Researcher: The target is the SKP1-like protein from Citrus.

Target sequence: MATTSTVKLRSSDNEVFEVEKQVMIQSGTIRNMIEDDAADGEIPVQISSRNLAKIVEWCKCMQHRDRNNNNNDNNKEEEEEEEEEWEKKFDEEVSEDKDLHFGLLLAANYLEIPALLDRLCQLAADIVKGKTPEEIRRTFNIKKDFTPEEEKAVMDEHGWALHD

Starting binder: SEEKELIKEIIRLAGDLIYAVRSSLSSDGGKKSPKPDPKSAKNLAKKLLKKIMEAQGIKDEKIREEAGPQVDRLVDLFLLRLEIKKKKKK

A model of the two together, with the target as the first chain:
Amino acid sequence: MATTSTVKLRSSDNEVFEVEKQVMIQSGTIRNMIEDDAADGEIPVQISSRNLAKIVEWCKCMQHRDRNNNNNDNNKEEEEEEEEEWEKKFDEEVSEDKDLHFGLLLAANYLEIPALLDRLCQLAADIVKGKTPEEIRRTFNIKKDFTPEEEKAVMDEHGWALHD
Amino acid sequence: SEEKELIKEIIRLAGDLIYAVRSSLSSDGGKKSPKPDPKSAKNLAKKLLKKIMEAQGIKDEKIREEAGPQVDRLVDLFLLRLEIKKKKKK
């Protein structure tokens, strides 16, 4: 296994993650850098080490699933059960921690990982499904509307009537 | 109507995404957070909006089309809120 087969991602809090290129090409952003020969050094990303660790784990899990689907290997049943359990735990952890959920949404969008972004949006949709407006507000701790000062500042800067 | 109020809260949730992420990044080691790209933030908020409206059974295409500009305005207000909080209170 050659060292040129990996990329190094530097989190916003300066933790370095060395990950196989094959795993990270799921990110459109990282894939483009690899294709442009711009991935030789550490790649700084505006993502916390906590969120980046989760993204790397997810990408590894998905890459392994793709390999299993293509190989038709009868001896992979145990690995498939572990992947399903990991995915369930991932979904539960994200659904229970709104800061993690929103952080991963932004990170997946920043890195251009469409499958992860879609899953994270679907999880949010699942959480609010069938809920009333009051229930949604409580679930996500939607805070008080803008202050009159904030609203006036927007009106002064944009110079237009408020759109209802 | 109940549907209109639900749509307002969904739009609000999509906009709060940017504010919550900004606050989270600020607490992740005290690092200076970069300004969010407004276009990227609006696109993400609209993607979230679409998924949530689908899950709630909101299929009226006119309502879905009208929600996008409302999300754009809310994202602008959240980004302005971040700038105002950087200034000293009066």

Modeller: Every structure and outcome here reflects a prediction of the interface rather than a laboratory measurement.

Researcher: Does L25I+I52M+R81Y make this a weaker binder?

Modeller: Yes, it is predicted to be far weaker. In the starting design, our parent, binder Ile52 rests against target Ala125 and Val128, while Arg81 meets target Phe146 and forms a salt bridge with Glu150. Tyrosine cannot supply that charge, but the variant has no reliable placement, so the cause is uncertain.

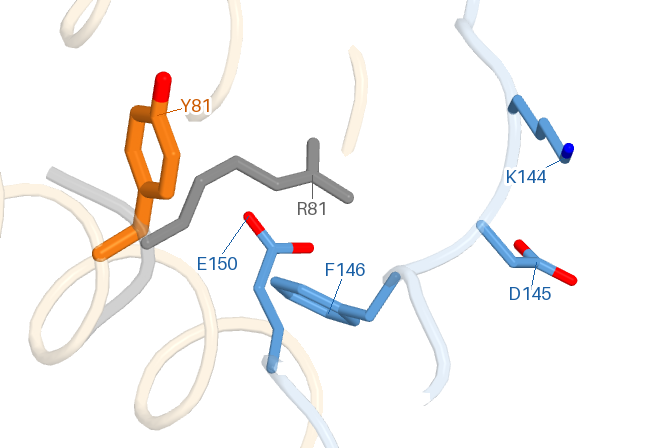
R81Y overlaid on the parent's pose near target Phe146 and Glu150, with the old side chain gray, the new one orange and target residues blue. The close-ups each come from a single predicted structure, whose polar contacts are dashed; the description keeps to bonds found in a majority of the models.

Researcher: Tell me plainly whether L25S+I52F+A55W+Q56D helps or harms binding.

Modeller: It harms predicted binding badly. On the binder's third helix, Ala55 sits against target Ala125, and Gln56 hydrogen-bonds to the target backbone at Val128 and Gly130. New bulk and charge arrive together here, and without a dependable pose I cannot separate them.

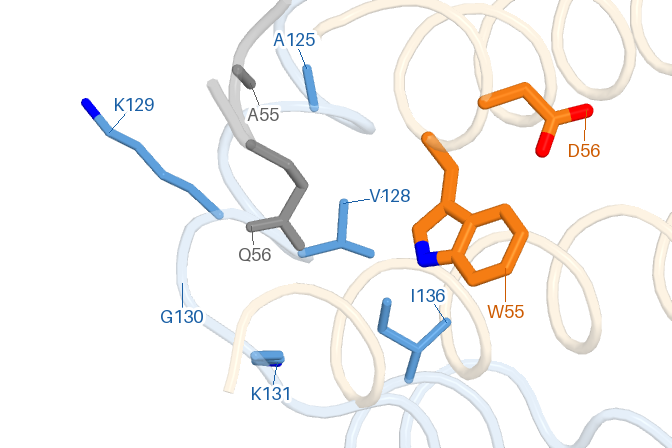
Q56D and A55W overlaid on the parent's pose near target Ala125, Val128 and Gly130.

Researcher: Any binding benefit from L17W+K31S+L48Y+L77V?

Modeller: None, it's a large predicted liability. The parent's Leu17 contacts target Phe102 and Leu105, and its Leu48 contacts target Cys121. Larger rings might crowd those spots, though the new arrangement is unresolved.

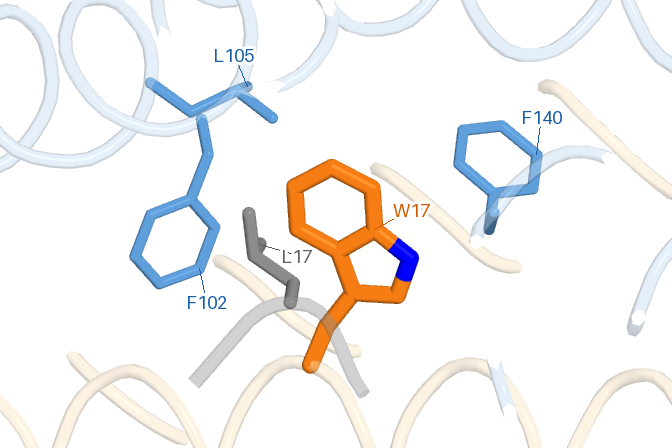
L17W beside target Phe102, Leu105 and Phe140.

Researcher: Is the binder worse than the parent after L6I+Q56F+R81K?

Modeller: Yes, it is expected to bind much worse. Phenylalanine cannot make binder Gln56's side-chain hydrogen bonds, while the other mutations are conservative changes beside target Pro133 and Glu150. No trustworthy complex emerges to show which matters.

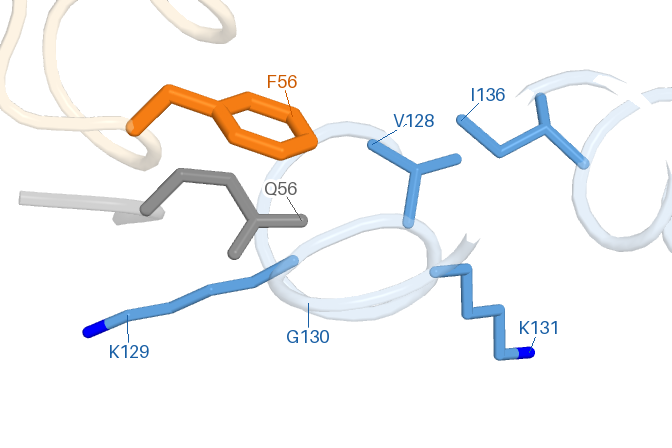
Q56F beside target Val128, Lys129 and Gly130.

Researcher: Might L13Y+K31D+Q56V+R81E weaken binding?

Modeller: Yes, greatly, in the prediction. Binder Leu13 lies against target Phe102 and Phe140, where tyrosine would introduce a polar hydroxyl. R81E would also face target Glu150 with a like charge. Both are only possible causes, since the variant's placement is uncertain.

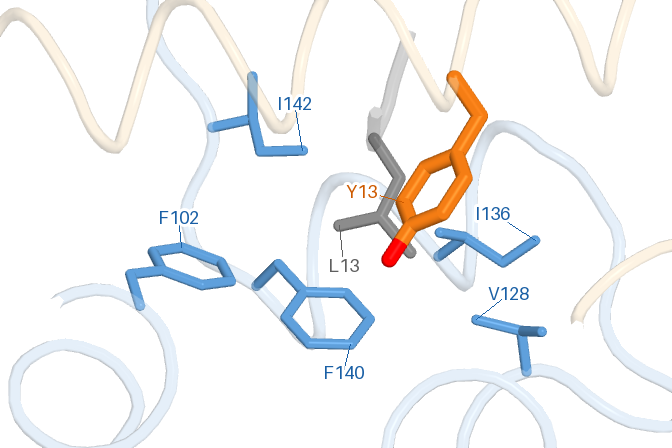
L13Y beside target Phe102 and Phe140.

Researcher: Does L13M+I52Y+I84H help or harm?

Modeller: It does severe harm to modelled binding. The parent's Leu13 and Ile52 both meet nonpolar target surface, whereas its Ile84 only grazes target Glu150 and Ala153. The hydrophobic fit may suffer, but there is no credible pose to confirm that.

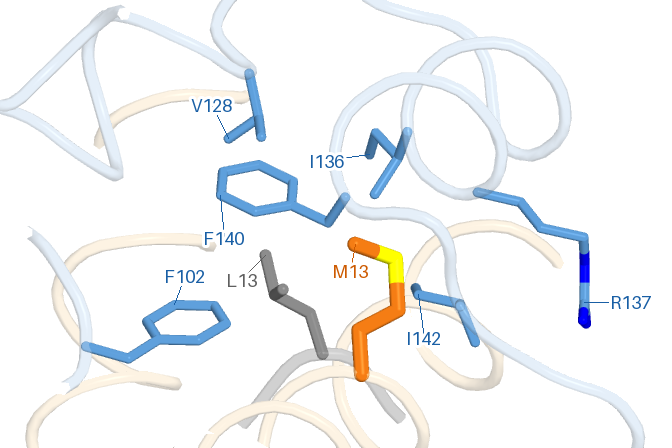
L13M overlaid on the parent's pose near target Phe102, Ile136 and Phe140.

Researcher: Is anything gained from V21F+A55M+R81D?

Modeller: No, a large loss is predicted, with no settled placement. Binder Val21 already touches target Phe102 and Leu106, so phenylalanine may lack room. Aspartate at binder position 81 could also repel target Glu150.

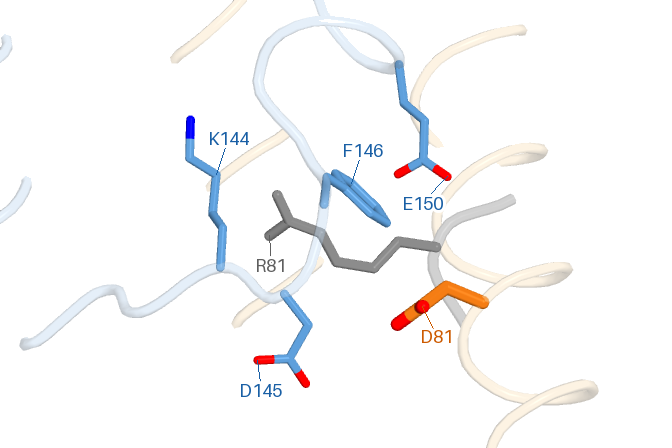
R81D beside target Phe146 and Glu150.

Researcher: Does K51I+I52S+Q56E+R73I bind worse than the parent?

Modeller: Yes, far worse by prediction, so the starting design remains the parent. Isoleucine cannot keep binder Lys51's salt bridge to target Asp118, and serine offers less nonpolar surface to target Val128. That is chemical inference, as the new contacts are undetermined.

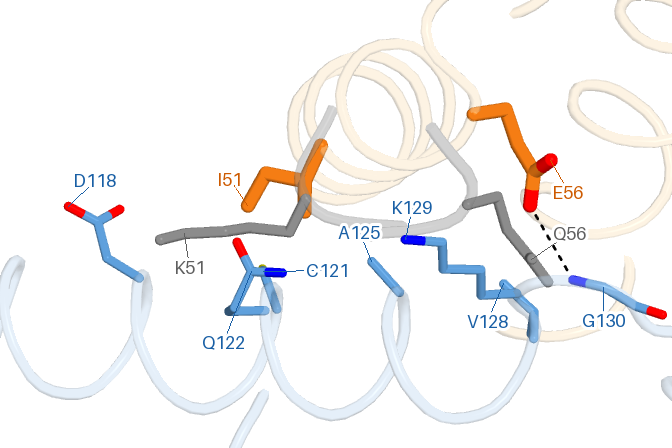
K51I and Q56E beside target Asp118, Cys121 and Val128.

Researcher: Could you tell me whether I10L+A20D+I52F makes it weaker?

Modeller: Not weaker; it is predicted to be far stronger, and becomes the parent. Binder Phe52 keeps isoleucine's contacts with target Ala125 and Val128 and adds Ala124, plausibly because small alanines leave room for a ring. Binder Leu10 still only brushes target Ile136, while Asp20 loses alanine's contact with target Phe102.

The binder also shifts, bringing its Leu48 to target Leu105 and its Ala55 to target Lys129, but breaking its Arg12 salt bridge to target Asp145. I52F also appears in an earlier, much poorer design, so I cannot credit it alone.

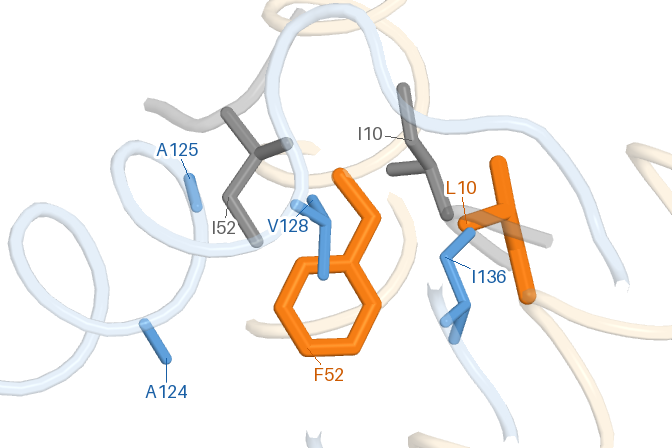
I52F and I10L beside target Ala124, Ala125, Val128 and Ile136.

Researcher: Plainly, does R12K+K32D+L77I+F78Q help or harm?

Modeller: It helps predicted binding, and all these mutations carry forward. Binder position 12 leaves target Ile142 and Phe146 and ends up near the like-charged Lys144. Binder positions 77 and 78 leave target Glu150, with Ile77 reaching target His158. The gain may come from the accompanying repositioning: binder Asp16 pairs with target Lys144, Leu17 reaches target Ile142, and Lys85 hydrogen-bonds to the backbone of target Asp145.

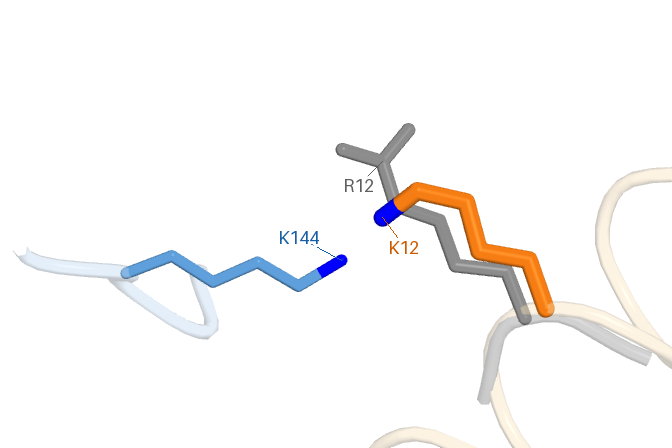
R12K beside target Lys144, with the old binder overlaid on the new pose.

Researcher: Any benefit from S27D+R81K+K85E?

Modeller: None, it's a predicted liability. Binder Lys85 forms salt bridges with target Asp145 and Glu150, whereas glutamate makes no lasting contact, probably because the acids repel. Binder Lys81 only skims target Phe146, where arginine also reaches Lys144 and Val154. The binder moves, and its Asp16 bridge disappears.

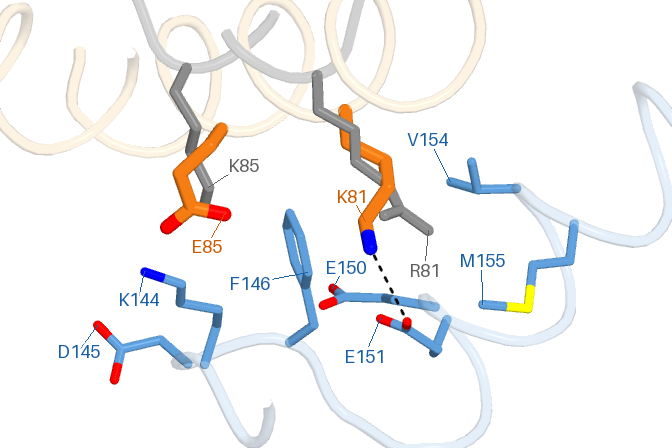
R81K and K85E beside target Asp145, Phe146 and Glu150.

Researcher: Is it worse than the parent after L6I+Q56F+R73K?

Modeller: No, computed binding is about the same, so the parent stays. Binder Ile6 still meets target Pro133, and Lys73 still meets target Trp160. Binder Phe56 exchanges hydrogen bonds to the target backbone for packing against target Val128, Lys129, Gly130 and Ile136, perhaps an even trade.

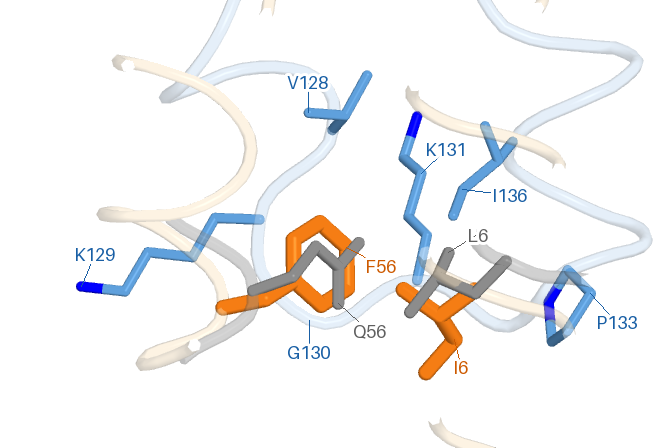
Q56F and L6I beside target Val128, Lys129, Pro133 and Ile136.

Researcher: Would R22V+K47A+R73K+R81K make a weaker binder?

Modeller: Not weaker, just equivalent in the prediction, and it isn't kept. K47A gives up packing against target Leu117 and most contact with Cys121. In a shifted pose, binder Lys81 pairs with target Glu151 and Lys73 hydrogen-bonds to the backbone of target His158, which may compensate.

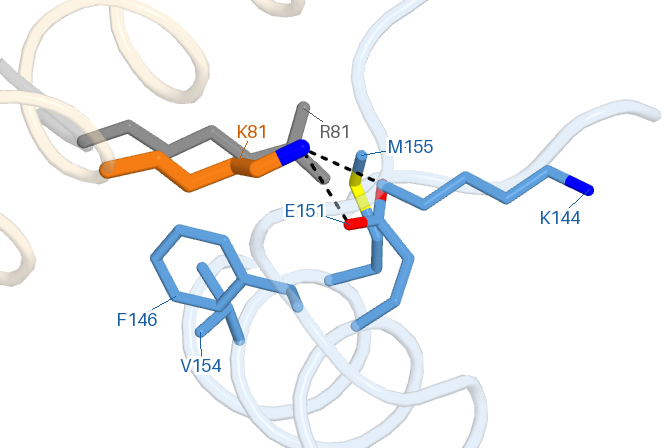
R81K beside target Phe146 and Glu151.

Researcher: Does L25N+D28E+N43K help binding or harm it?

Modeller: Neither, really, as modelled, and the parent stands. These binder positions have no consistent target contact before or after, which probably explains the tolerance.

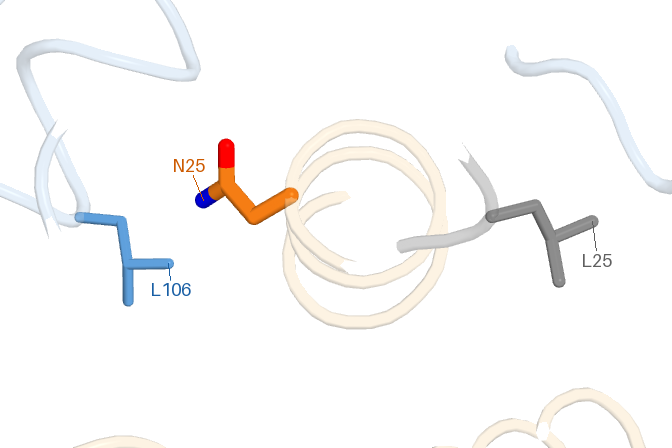
L25N near target Leu106, with the old binder overlaid on the new pose.

Researcher: Does D28E+D32M+R73K bring any benefit?

Modeller: No predicted benefit and no harm, so the parent is unchanged. Binder position 28 stays clear of the target, and Met32 gains only glancing contact with target Ser12 and Gln46. Binder position 73 moves from target Trp160 to His158, apparently at little cost.

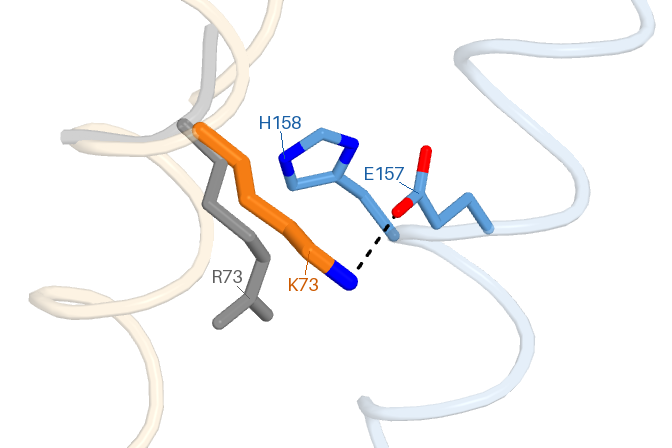
R73K beside target Glu157 and His158, with the old binder overlaid on the new pose.

Researcher: Is D20K+R73V+Q78E worse than the parent?

Modeller: Yes, it is predicted to bind worse. In this parent, binder Asp20 touches target Phe102 near the like-charged Asp99; lysine instead hydrogen-bonds to the target backbone at Phe140 and Asn141. That sounds attractive, but binder Val73 no longer reaches target Trp160, and binder Glu5 and Glu9 lose packing against target Pro133, and Ile136 and Arg137, respectively. Those losses may outweigh it.

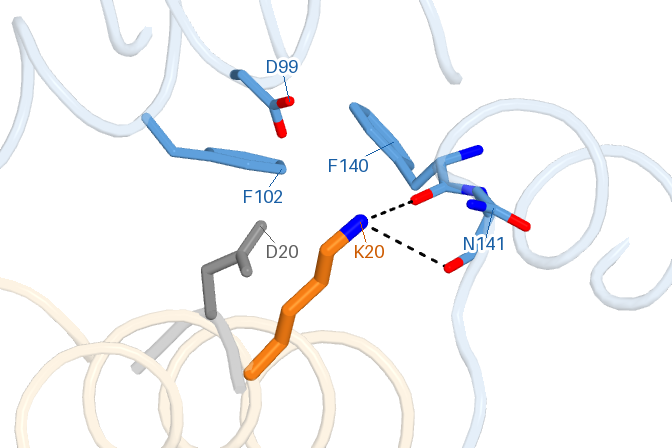
D20K beside target Asp99, Phe102, Phe140 and Asn141.

Researcher: I wonder whether I18Y+F52D+A55S+K88Y weakens it.

Modeller: Yes, expected binding is far weaker, with no reliable pose. F52D puts a charge where the ring covers target Ala124, Ala125 and Val128, and burying it would probably be costly. A55S adds polarity nearby and K88Y removes a salt bridge to target Glu150, so the blame may be shared.

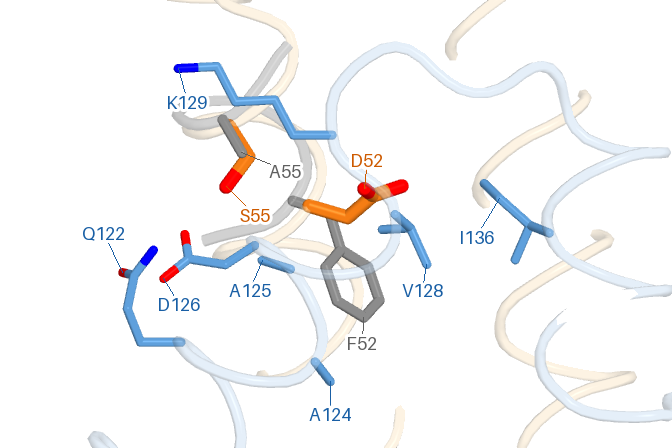
A55S and F52D beside target Ala124, Ala125, Val128 and Lys129.

Researcher: Tell me whether L6F+D20Q+L44Y+K85V helps or harms.

Modeller: It harms predicted binding greatly. Binder Phe6 stays on target Pro133, but Gln20 only grazes target Phe102, and Tyr44 keeps target Leu117 while losing Asn109. Binder Val85 retains target Phe146 without lysine's bridges to Asp145 and Glu150. Losing those charge pairs may contribute, although the whole binder moves too.

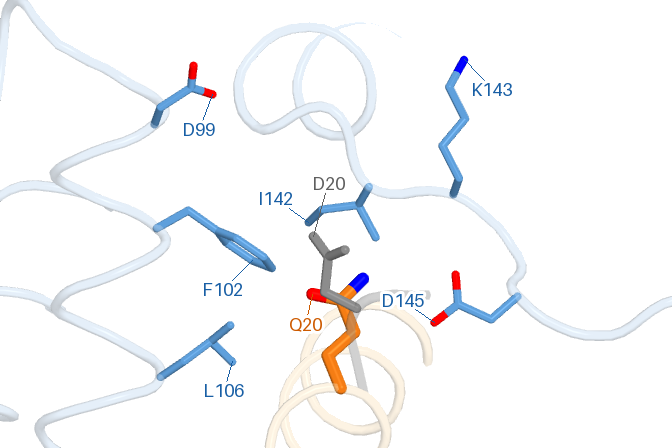
D20Q beside target Phe102, Ile142 and Lys143.

Researcher: Which design is best overall?

Modeller: The one carrying I10L+R12K+A20D+K32D+I52F+L77I+F78Q. It is predicted to bind far better than the start, with moderate confidence in its interface.

Final sequence: SEEKELIKELIKLAGDLIYDVRSSLSSDGGKDSPKPDPKSAKNLAKKLLKKFMEAQGIKDEKIREEAGPQVDRLVDIQLLRLEIKKKKKK

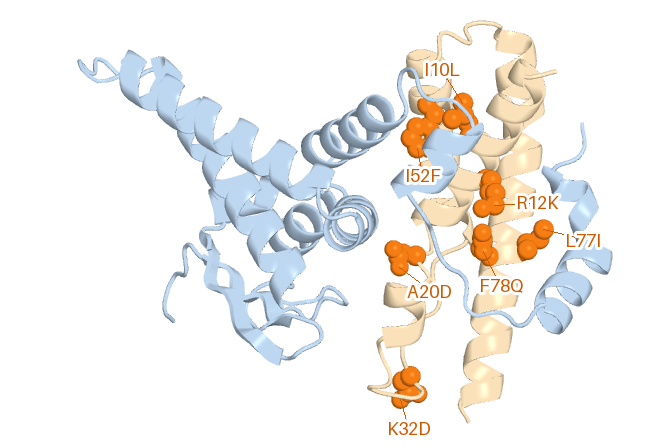
The final complex, with the target pale blue, the binder pale orange and side chains that differ from the start as orange spheres.

Researcher: What does this target want from a binder?

Modeller: The predictions favor a hydrophobic center with matched charges around it, though every design changes several residues, so individual preferences are inferred. Binder Leu13 and Leu17 cover the target's Phe102, Phe140 and Ile142 patch, while binder Leu44 and Leu48 meet target Leu105, Leu117 and Cys121. Binder Phe52, with a small Ala55 nearby, covers target Ala124, Ala125 and Val128.

Around them, binder acids at 5, 9 and 16 pair with target Arg137 and Lys144. Binder Lys51 pairs with target Asp118, and binder lysines at 85 and 88 meet the acidic patch of target Asp145 and Glu150. Binder position 73 accepts arginine or lysine, while Q56F and R81K are tolerated in some combinations only.

The predictions argue against designs that put a small polar or acidic residue at binder position 52, remove the positive charge at 81 or 85, or replace the central leucines with bulky aromatics.